# Substitutions in an antibody Fv against a helix-turn-helix protein

The target is a helix-turn-helix domain-containing protein from Gammaproteobacteria.

Target sequence: MNVRESSLIAYDTLKTADLGRQEKQVLAGVALLIRTGQHTDGWVSRRQIAQLTGLETSTVAARTNSLIAAHRLVESEELTPCPVTGRNVHKVGLPASGGRAAA

Starting Fv, with the heavy chain (HC) and light chain (LC) each numbered sequentially: VH: EVKLVESGGGLVKPGGSLKLSCAASGFTLKDSYMSWVRQTADKRLEWVASIYTEDIILYSGSVKGRFTISRDIARNILYLQMSSLRSEDTAMYYCARISQDGFGMDYWGQGTLVTVSA VL: DVVVTQTPLSLPVSLGDQASISCRSSQSLLSSSGINLLEWYLQKPGQSPKLLIYKGSNRFSGVPDRFSGSGSGTDFTLKISRVEAEDLGVYYCFQNSLNSYTFGGGTKLEIK

Modelled complex:
Amino acid sequence: MNVRESSLIAYDTLKTADLGRQEKQVLAGVALLIRTGQHTDGWVSRRQIAQLTGLETSTVAARTNSLIAAHRLVESEELTPCPVTGRNVHKVGLPASGGRAAA
Amino acid sequence: EVKLVESGGGLVKPGGSLKLSCAASGFTLKDSYMSWVRQTADKRLEWVASIYTEDIILYSGSVKGRFTISRDIARNILYLQMSSLRSEDTAMYYCARISQDGFGMDYWGQGTLVTVSA
Amino acid sequence: DVVVTQTPLSLPVSLGDQASISCRSSQSLLSSSGINLLEWYLQKPGQSPKLLIYKGSNRFSGVPDRFSGSGSGTDFTLKISRVEAEDLGVYYCFQNSLNSYTFGGGTKLEIK
Repeated sequence: MNVRESSLIAYDTLKTADLGRQEKQVLAGVALLIRTGQHTDGWVSRRQIAQLTGLETSTVAARTNSLIAAHRLVESEELTPCPVTGRNVHKVGLPASGGRAAA
Repeated sequence: EVKLVESGGGLVKPGGSLKLSCAASGFTLKDSYMSWVRQTADKRLEWVASIYTEDIILYSGSVKGRFTISRDIARNILYLQMSSLRSEDTAMYYCARISQDGFGMDYWGQGTLVTVSA
Repeated sequence: DVVVTQTPLSLPVSLGDQASISCRSSQSLLSSSGINLLEWYLQKPGQSPKLLIYKGSNRFSGVPDRFSGSGSGTDFTLKISRVEAEDLGVYYCFQNSLNSYTFGGGTKLEIK
């Protein structure tokens, strides 16, 4: 129960009132994938987000780019296999919580 | 103590609509993940829908487009709005709480019976 | 979609016997973080289902240690080391992949 509270705390501290509906869906999807263990070291693929949210892949790509530019998501430097497609991709994760320690 | 009580089941004709309620006590729906699960007469269980946040709501393929899961946070009630009902929707409908880490439906109600028959 | 298949459909036992129920998945349920996305439930006569096992092998709070879950990936087993009368009912496995959730068809544990 408490092992992944730091990821939920980081999500809880991100204000979403100024985000569009699809941006909220993407951000919530990332947090849920992490909480349920469907990630590698906090990283998830855009295809995982698309499957979870029901959004088209192109929509997820656009919304993640917006959220990365707004510093609400981070993108991995390394390419690693997407668990849905098997292709090596840059993944996304939640930013580290400034001033809010993980546990 | 955690308690879930379903209501709103009944007899309805094909093509009809029905809204199920699940009253929760002992915890708040705002901080919880919830599911609807149904059981047909042959005792098979089928997942129907889950709500994790207002932004992450999942439906089984068999009900997507016809059913809507929602909740009233102030009254602590989970809902299932069912539309375009079919005979195969006949079942006992349970609401269940998903544990905070997302692994396991740890509390279930007693169920409410929905019968779809001409 | 991910299909989970239980065997046997009916399992007659004598009290005190060991019981073993199999759940096989059409796709691996082992998540990228090493978690098995499989649960076991018991529905006793006249009751709603109750959680027994989550993450493939973790006993839920209050579940006796005579219940054990094992397996990984596609093959999972629920064992009851010594069946008691209160263990009778229908057992279901459940996979909780976020893109698809399915129950097995059930295994009825009953007295010979």

Every structure and outcome here comes from a computed prediction of the interface, with nothing measured in a lab.

1. What happens on changing HC aspartate 55 to serine? Predicted affinity is lower, so the starting design remains the parent sequence. HC Asp55 rests against target Lys24 and Gln25, whereas the serine variant cannot be placed reliably on the target. An acidic side chain may suit the nearby lysine, and serine gives up both charge and reach.

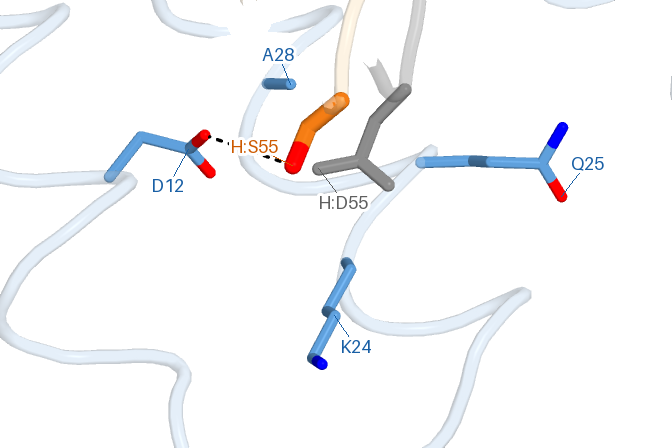
HC aspartate 55 to serine, with the old side chain in gray, the new one in orange, and target Asp12, Lys24, Gln25 and Ala28 in blue. The close-ups each come from a single predicted structure, whose polar contacts are dashed; some don't hold up in repeat predictions, and the text doesn't count them.

2. What follows from changing HC tyrosine 52 to arginine and LC leucine 37 to valine? The result is a large predicted loss, and neither is kept. HC Tyr52 lies against target Leu32, while LC Leu37 only grazes target Thr36 and Gln38. The variant has no dependable binding geometry. Putting a charge beside the target leucine is a plausible cause, but the two substitutions are not tested separately.

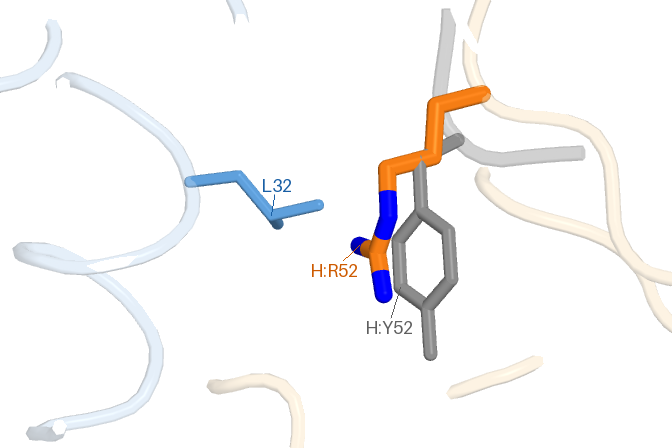
HC tyrosine 52 to arginine beside target Leu32, with the variant overlaid on the parent's pose.

3. Does changing HC phenylalanine 103 to leucine matter? Predicted affinity is about the same, and phenylalanine stays. The ring sits against target Thr36, which leucine scarcely reaches. Elsewhere, LC Ser32 gains contact with target Thr40 and LC Ser33 forms a backbone hydrogen bond with target His39, while HC Ile56 leaves target Gly29. These changes may cancel, or the ring may contribute little.

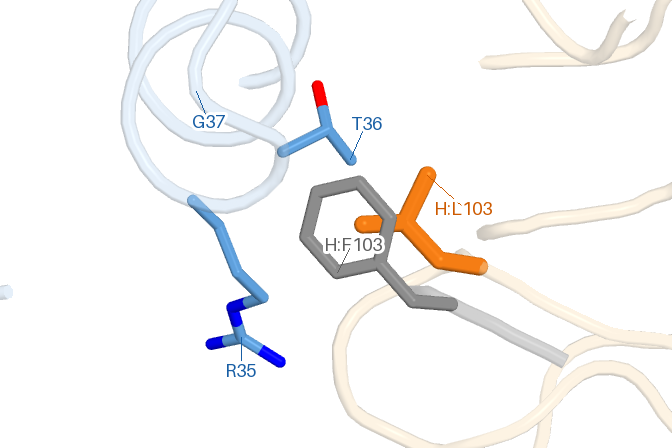
HC phenylalanine 103 to leucine, with target Arg35, Thr36 and Gly37.

4. How does the complex respond to changing HC leucine 58 to lysine? The substitution is predicted to stabilize it and enters the parent sequence. Leucine makes nonpolar contact with target Leu52, whereas lysine hydrogen-bonds to the backbone of target Gln51 and Leu52. Carbonyl oxygens near the end of a helix often lack partners, which probably suits a long side chain tipped with a positively charged donor.

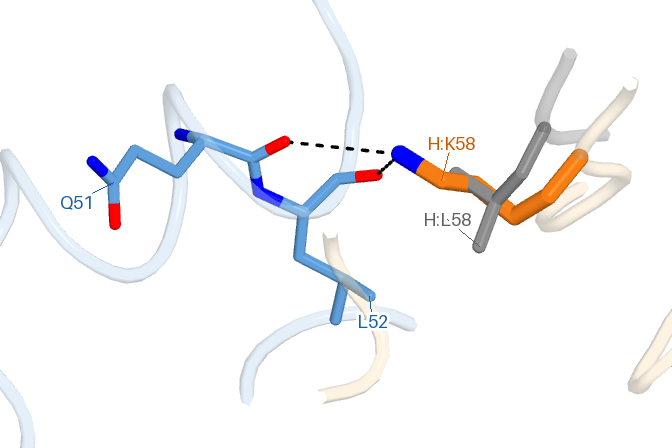
HC leucine 58 to lysine, with target Gln51 and Leu52.

5. What is the effect of changing HC isoleucine 98 to tyrosine? Predicted binding is essentially unchanged, and the parent sequence stands. Neither residue keeps a steady contact with the target, so the added ring and hydroxyl appear to find no partner there, even though the position belongs to CDR-H3.

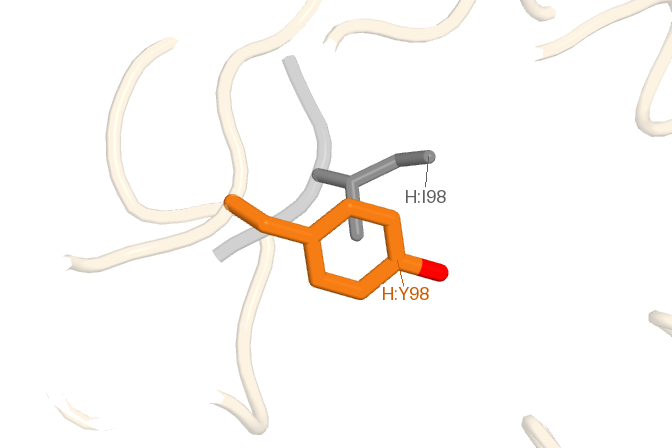
HC isoleucine 98 to tyrosine, with no target residue near enough to draw.

6. What if HC aspartate 31 to tyrosine, HC tyrosine 33 to tryptophan, HC aspartate 101 to serine and LC serine 33 to tyrosine come together? They are predicted to impair binding severely, and all are discarded. In the parent, HC Tyr33 hydrogen-bonds to target Arg35 and touches target Leu8 and Leu32, LC Ser33 bonds to the backbone of target Gly37, and the aspartates make only marginal contact. The variant's placement is too uncertain to show what replaces these interactions. Larger rings may crowd the interface, though no single substitution can be blamed.

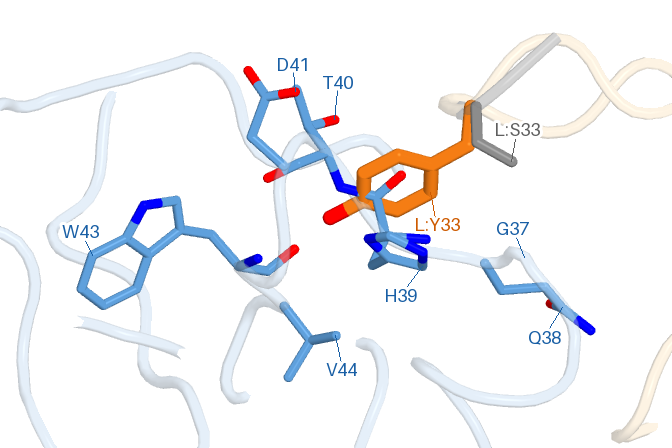
LC serine 33 to tyrosine, overlaid on the parent's pose, with target residues including Gly37, Gln38, His39 and Thr40.

7. What comes of changing HC glutamate 54 to glycine? The variant is predicted to bind more tightly and becomes the parent sequence. Glutamate only brushes target Arg21; with glycine the pose shifts, bringing the position lightly against target Tyr11, Gln25 and Ala28. HC Ile56 now reaches target Thr53, HC Phe103 meets target Arg35, and LC Ser31 settles against target Gly37. In exchange, HC Tyr33 lets go of target Arg35, and HC Asp55 of target Lys24. Glycine's small size and flexibility may let the loop seat better.

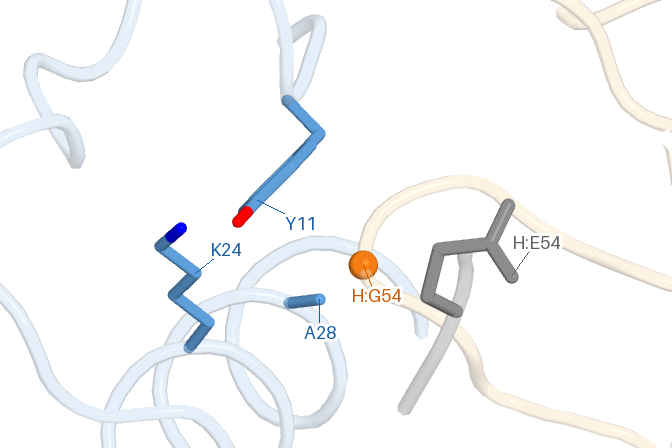
HC glutamate 54 to glycine near target Tyr11, Lys24 and Ala28, with the earlier binder overlaid on the new pose.

8. How does changing HC phenylalanine 103 to tyrosine turn out? It is predicted to destabilize the complex and is dropped. Phenylalanine contacts target Leu32, Arg35 and Thr36. Tyrosine keeps only the Thr36 packing and hydrogen-bonds to the backbone of target Thr36 and Gly37. Meanwhile, LC Ser32 loses its bonds to that glycine, and HC Ile56 loses target Thr53. The new hydroxyl may compete for backbone that the light chain already engages.

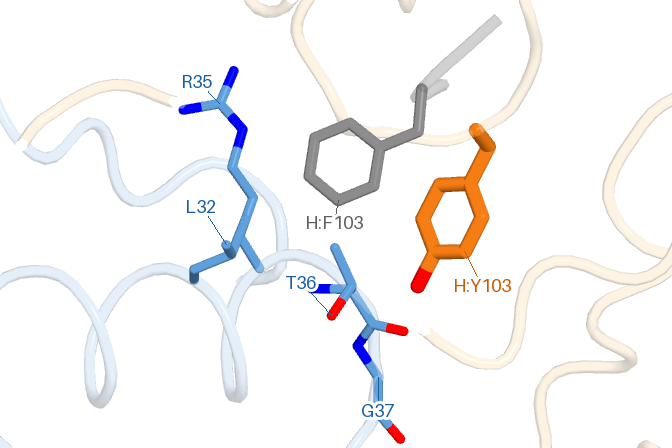
HC phenylalanine 103 to tyrosine, with target Leu32, Arg35, Thr36 and Gly37.

9. What does changing LC serine 97 to valine do? It brings a predicted loss, so serine is retained. A backbone hydrogen bond from LC Ser97 to target Gln38 gives way to a faint contact. LC Ser32 also loses its bonds to target Gly37, and LC Leu98 parts from target Leu32. Valine branches close to the backbone and may distort the loop that presents the neighboring leucine.

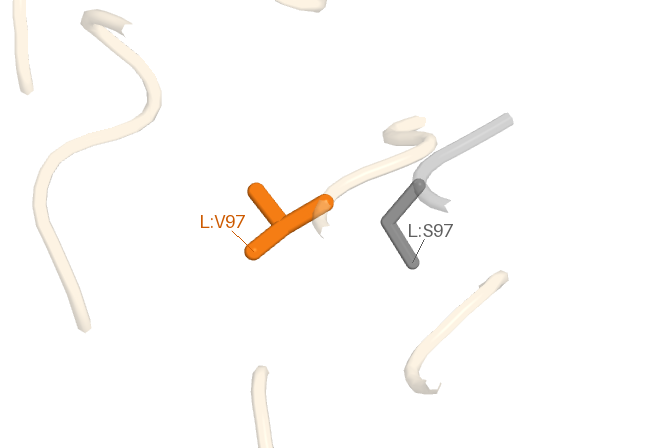
LC serine 97 to valine, with no target residue within drawing range.

10. What results from changing LC leucine 98 to alanine? Predicted affinity is far lower, and leucine stays. LC Leu98 spans target Leu32, Thr36 and Leu52, a largely nonpolar patch formed by two helical segments. With alanine, no trustworthy pose emerges. A methyl group presumably cannot fill that space, which suggests that the leucine is a hydrophobic anchor.

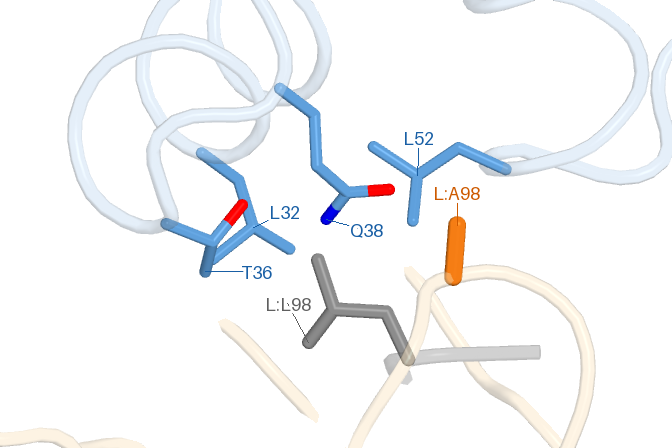
LC leucine 98 to alanine, with target Leu32, Thr36, Gln38 and Leu52.

11. How do LC serine 32 to leucine and LC asparagine 99 to leucine fare together? The pair is predicted to improve binding, and both are carried forward. LC Leu32 keeps the backbone-to-backbone bond with target Gly37 and trades serine's side-chain hydrogen bonds for packing against target Gln38, His39 and Pro83. LC Leu99 still lies against target Gln51 without asparagine's hydrogen bond, and LC Leu98 loses target Leu32. Added nonpolar burial may outweigh the lost bonds, but each leucine's share is unknown.

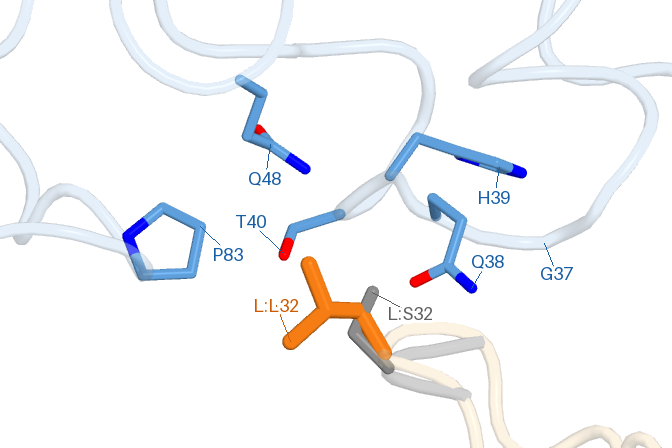
LC serine 32 to leucine, with target residues including Gly37, Gln38, His39 and Pro83.

12. What happens on changing HC isoleucine 56 to phenylalanine? The variant is predicted to bind much more weakly and is set aside. Isoleucine fits among target Ala28, Leu52 and Thr53. Phenylalanine keeps the latter two but exchanges Ala28 for target Leu32. LC Leu98 regains target Leu32, while HC Lys58 loses its bond to the backbone of target Gln51. The rigid ring is probably the wrong shape for this site despite being hydrophobic.

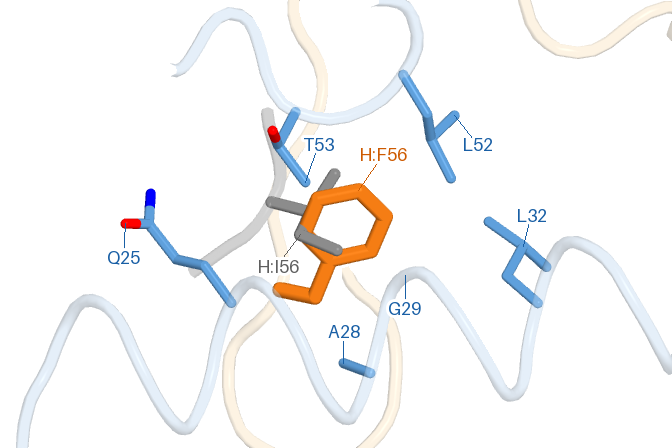
HC isoleucine 56 to phenylalanine, with target residues including Ala28, Leu32, Leu52 and Thr53.

13. What is the combined effect of HC aspartate 31 to leucine and LC leucine 32 to arginine? They are predicted to destabilize the complex greatly, leaving the parent sequence as it is. HC Leu31 removes a negative charge close to target Asp12 and hardly touches that residue. LC Arg32 retains target Pro83 but loses the packing with target Gln38 and His39 and the backbone bond with target Gly37. Since relieving repulsion should help, the arginine is the likelier cause, though it is not tested alone.

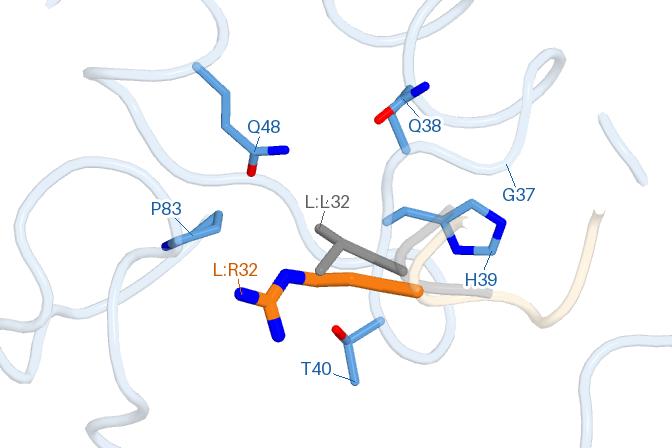
LC leucine 32 to arginine, with target residues including Gly37, Gln38, His39 and Pro83.

14. Where does changing LC serine 97 to asparagine lead? Predicted affinity is higher, and asparagine joins the parent sequence. Both residues merely skim target Gln38, so direct contact does not explain the result. Elsewhere, HC Lys58 gains packing with target Leu52 and LC Leu98 recovers target Leu32, while HC Gln100 loses a backbone hydrogen bond to target Arg35. Asparagine may support a loop shape that valine disfavors.

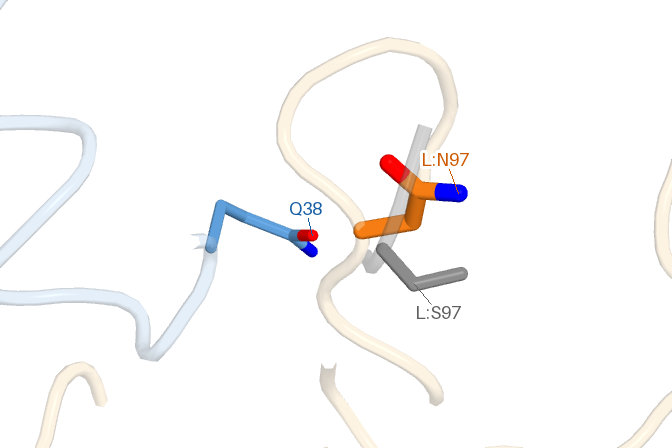
LC serine 97 to asparagine, with target Gln38.

15. What follows from combining HC tyrosine 33 to aspartate, HC threonine 53 to valine, HC methionine 105 to leucine and LC tyrosine 101 to serine? The set gives a predicted gain and is kept whole. In this parent, HC Tyr33 touches target Leu32 and again contacts and hydrogen-bonds to target Arg35. Aspartate instead forms a salt bridge with that arginine, which loses its hydrogen bond and packing with HC Gln100. HC position 53 goes from grazing target Tyr11 and Ala28 to grazing only Ala28, and the other two positions have no lasting target contact before or after. Charge pairing is an attractive explanation, but this step does not isolate it.

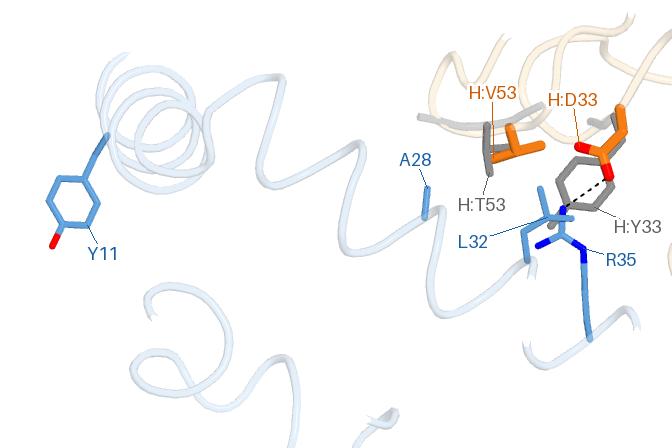
HC tyrosine 33 to aspartate and HC threonine 53 to valine, with target Tyr11, Ala28, Leu32 and Arg35.

16. Does changing HC tyrosine 52 to isoleucine make a difference? It is predicted to impair binding, so tyrosine remains. Both side chains rest on target Leu32, and the contacts alone do not account for the loss. A broad ring may cover that leucine or support its own loop better, which would also fit the arginine variant in step 2.

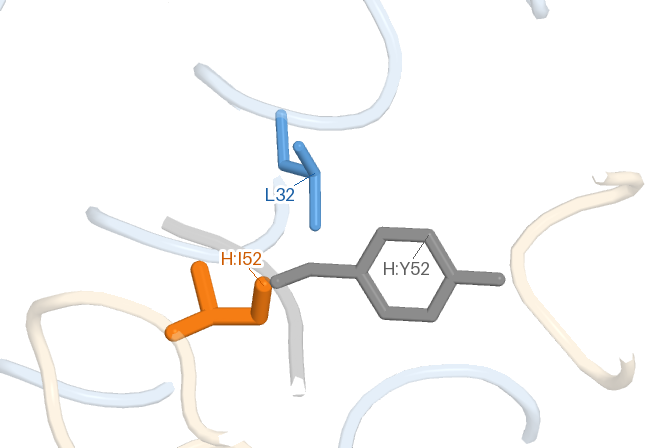
HC tyrosine 52 to isoleucine, with target Leu32.

17. What comes of changing HC phenylalanine 103 to alanine? Predicted affinity stays about level, and the substitution is not adopted. The contact with target Thr36 disappears, and HC Ile56 loses target Thr53. However, HC Val53 gains target Tyr11, and HC Gln100 recovers its backbone bond to target Arg35. Together with step 3, this suggests that the ring is dispensable.

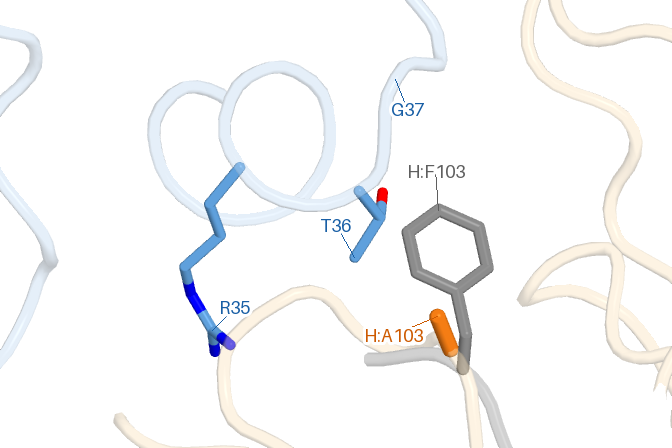
HC phenylalanine 103 to alanine, with target Arg35, Thr36 and Gly37.

The best design is the one from step 15, which also carries the substitutions of steps 4, 7, 11 and 14. It has a confidently modelled interface and is predicted to bind far more tightly than the starting Fv.

Final sequence: VH: EVKLVESGGGLVKPGGSLKLSCAASGFTLKDSDMSWVRQTADKRLEWVASIYVGDIIKYSGSVKGRFTISRDIARNILYLQMSSLRSEDTAMYYCARISQDGFGLDYWGQGTLVTVSA VL: DVVVTQTPLSLPVSLGDQASISCRSSQSLLSLSGINLLEWYLQKPGQSPKLLIYKGSNRFSGVPDRFSGSGSGTDFTLKISRVEAEDLGVYYCFQNNLLSSTFGGGTKLEIK

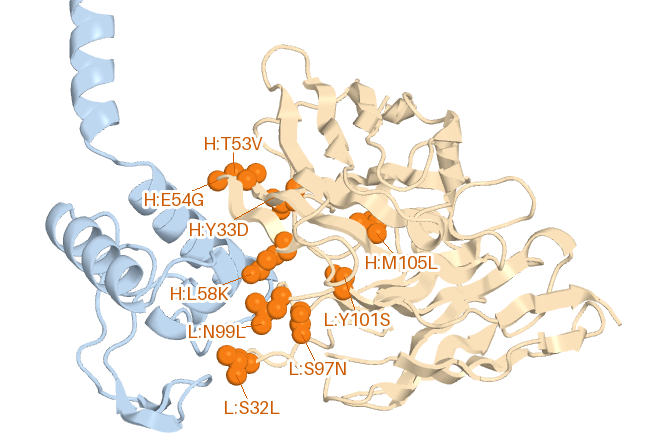
The whole final complex, with the target in pale blue, the binder in pale orange and the side chains that differ from the start as orange spheres.

Against this target, the predictions favor well-fitted hydrophobic side chains on the helical surface. LC Leu98 covers target Leu32, Leu33, Thr36 and Leu52, HC Ile56 fits against target Ala28, Leu52 and Thr53, and HC Tyr52 lays an aromatic side chain on target Leu32. Beside this patch, they favor lysine at HC 58 to bond with the backbone of target Gln51 and Leu52. Glycine at HC 54 and asparagine at LC 97 seem to help indirectly, through the seating of their loops.

On the target's loop, the favored design holds the backbone of Gly37 with the small, polar LC Ser31 and Ser33, while LC Leu32 covers target Gln38, His39 and Pro83. It also sets LC Leu99 against target Gln51 and pairs HC Asp33 with target Arg35. Support for these two leucines and the aspartate comes only from combined substitutions.

The predictions argue against alanine at LC 98, a bulky ring at HC 56, removing the ring at HC 52, serine in place of HC Asp55, and valine at LC 97. Arginine at HC 52 or LC 32 is suspect, though each comes with another substitution. HC 103 tolerates smaller nonpolar residues, but tyrosine is disfavored there, apparently because its new hydrogen bonds come at the expense of existing ones.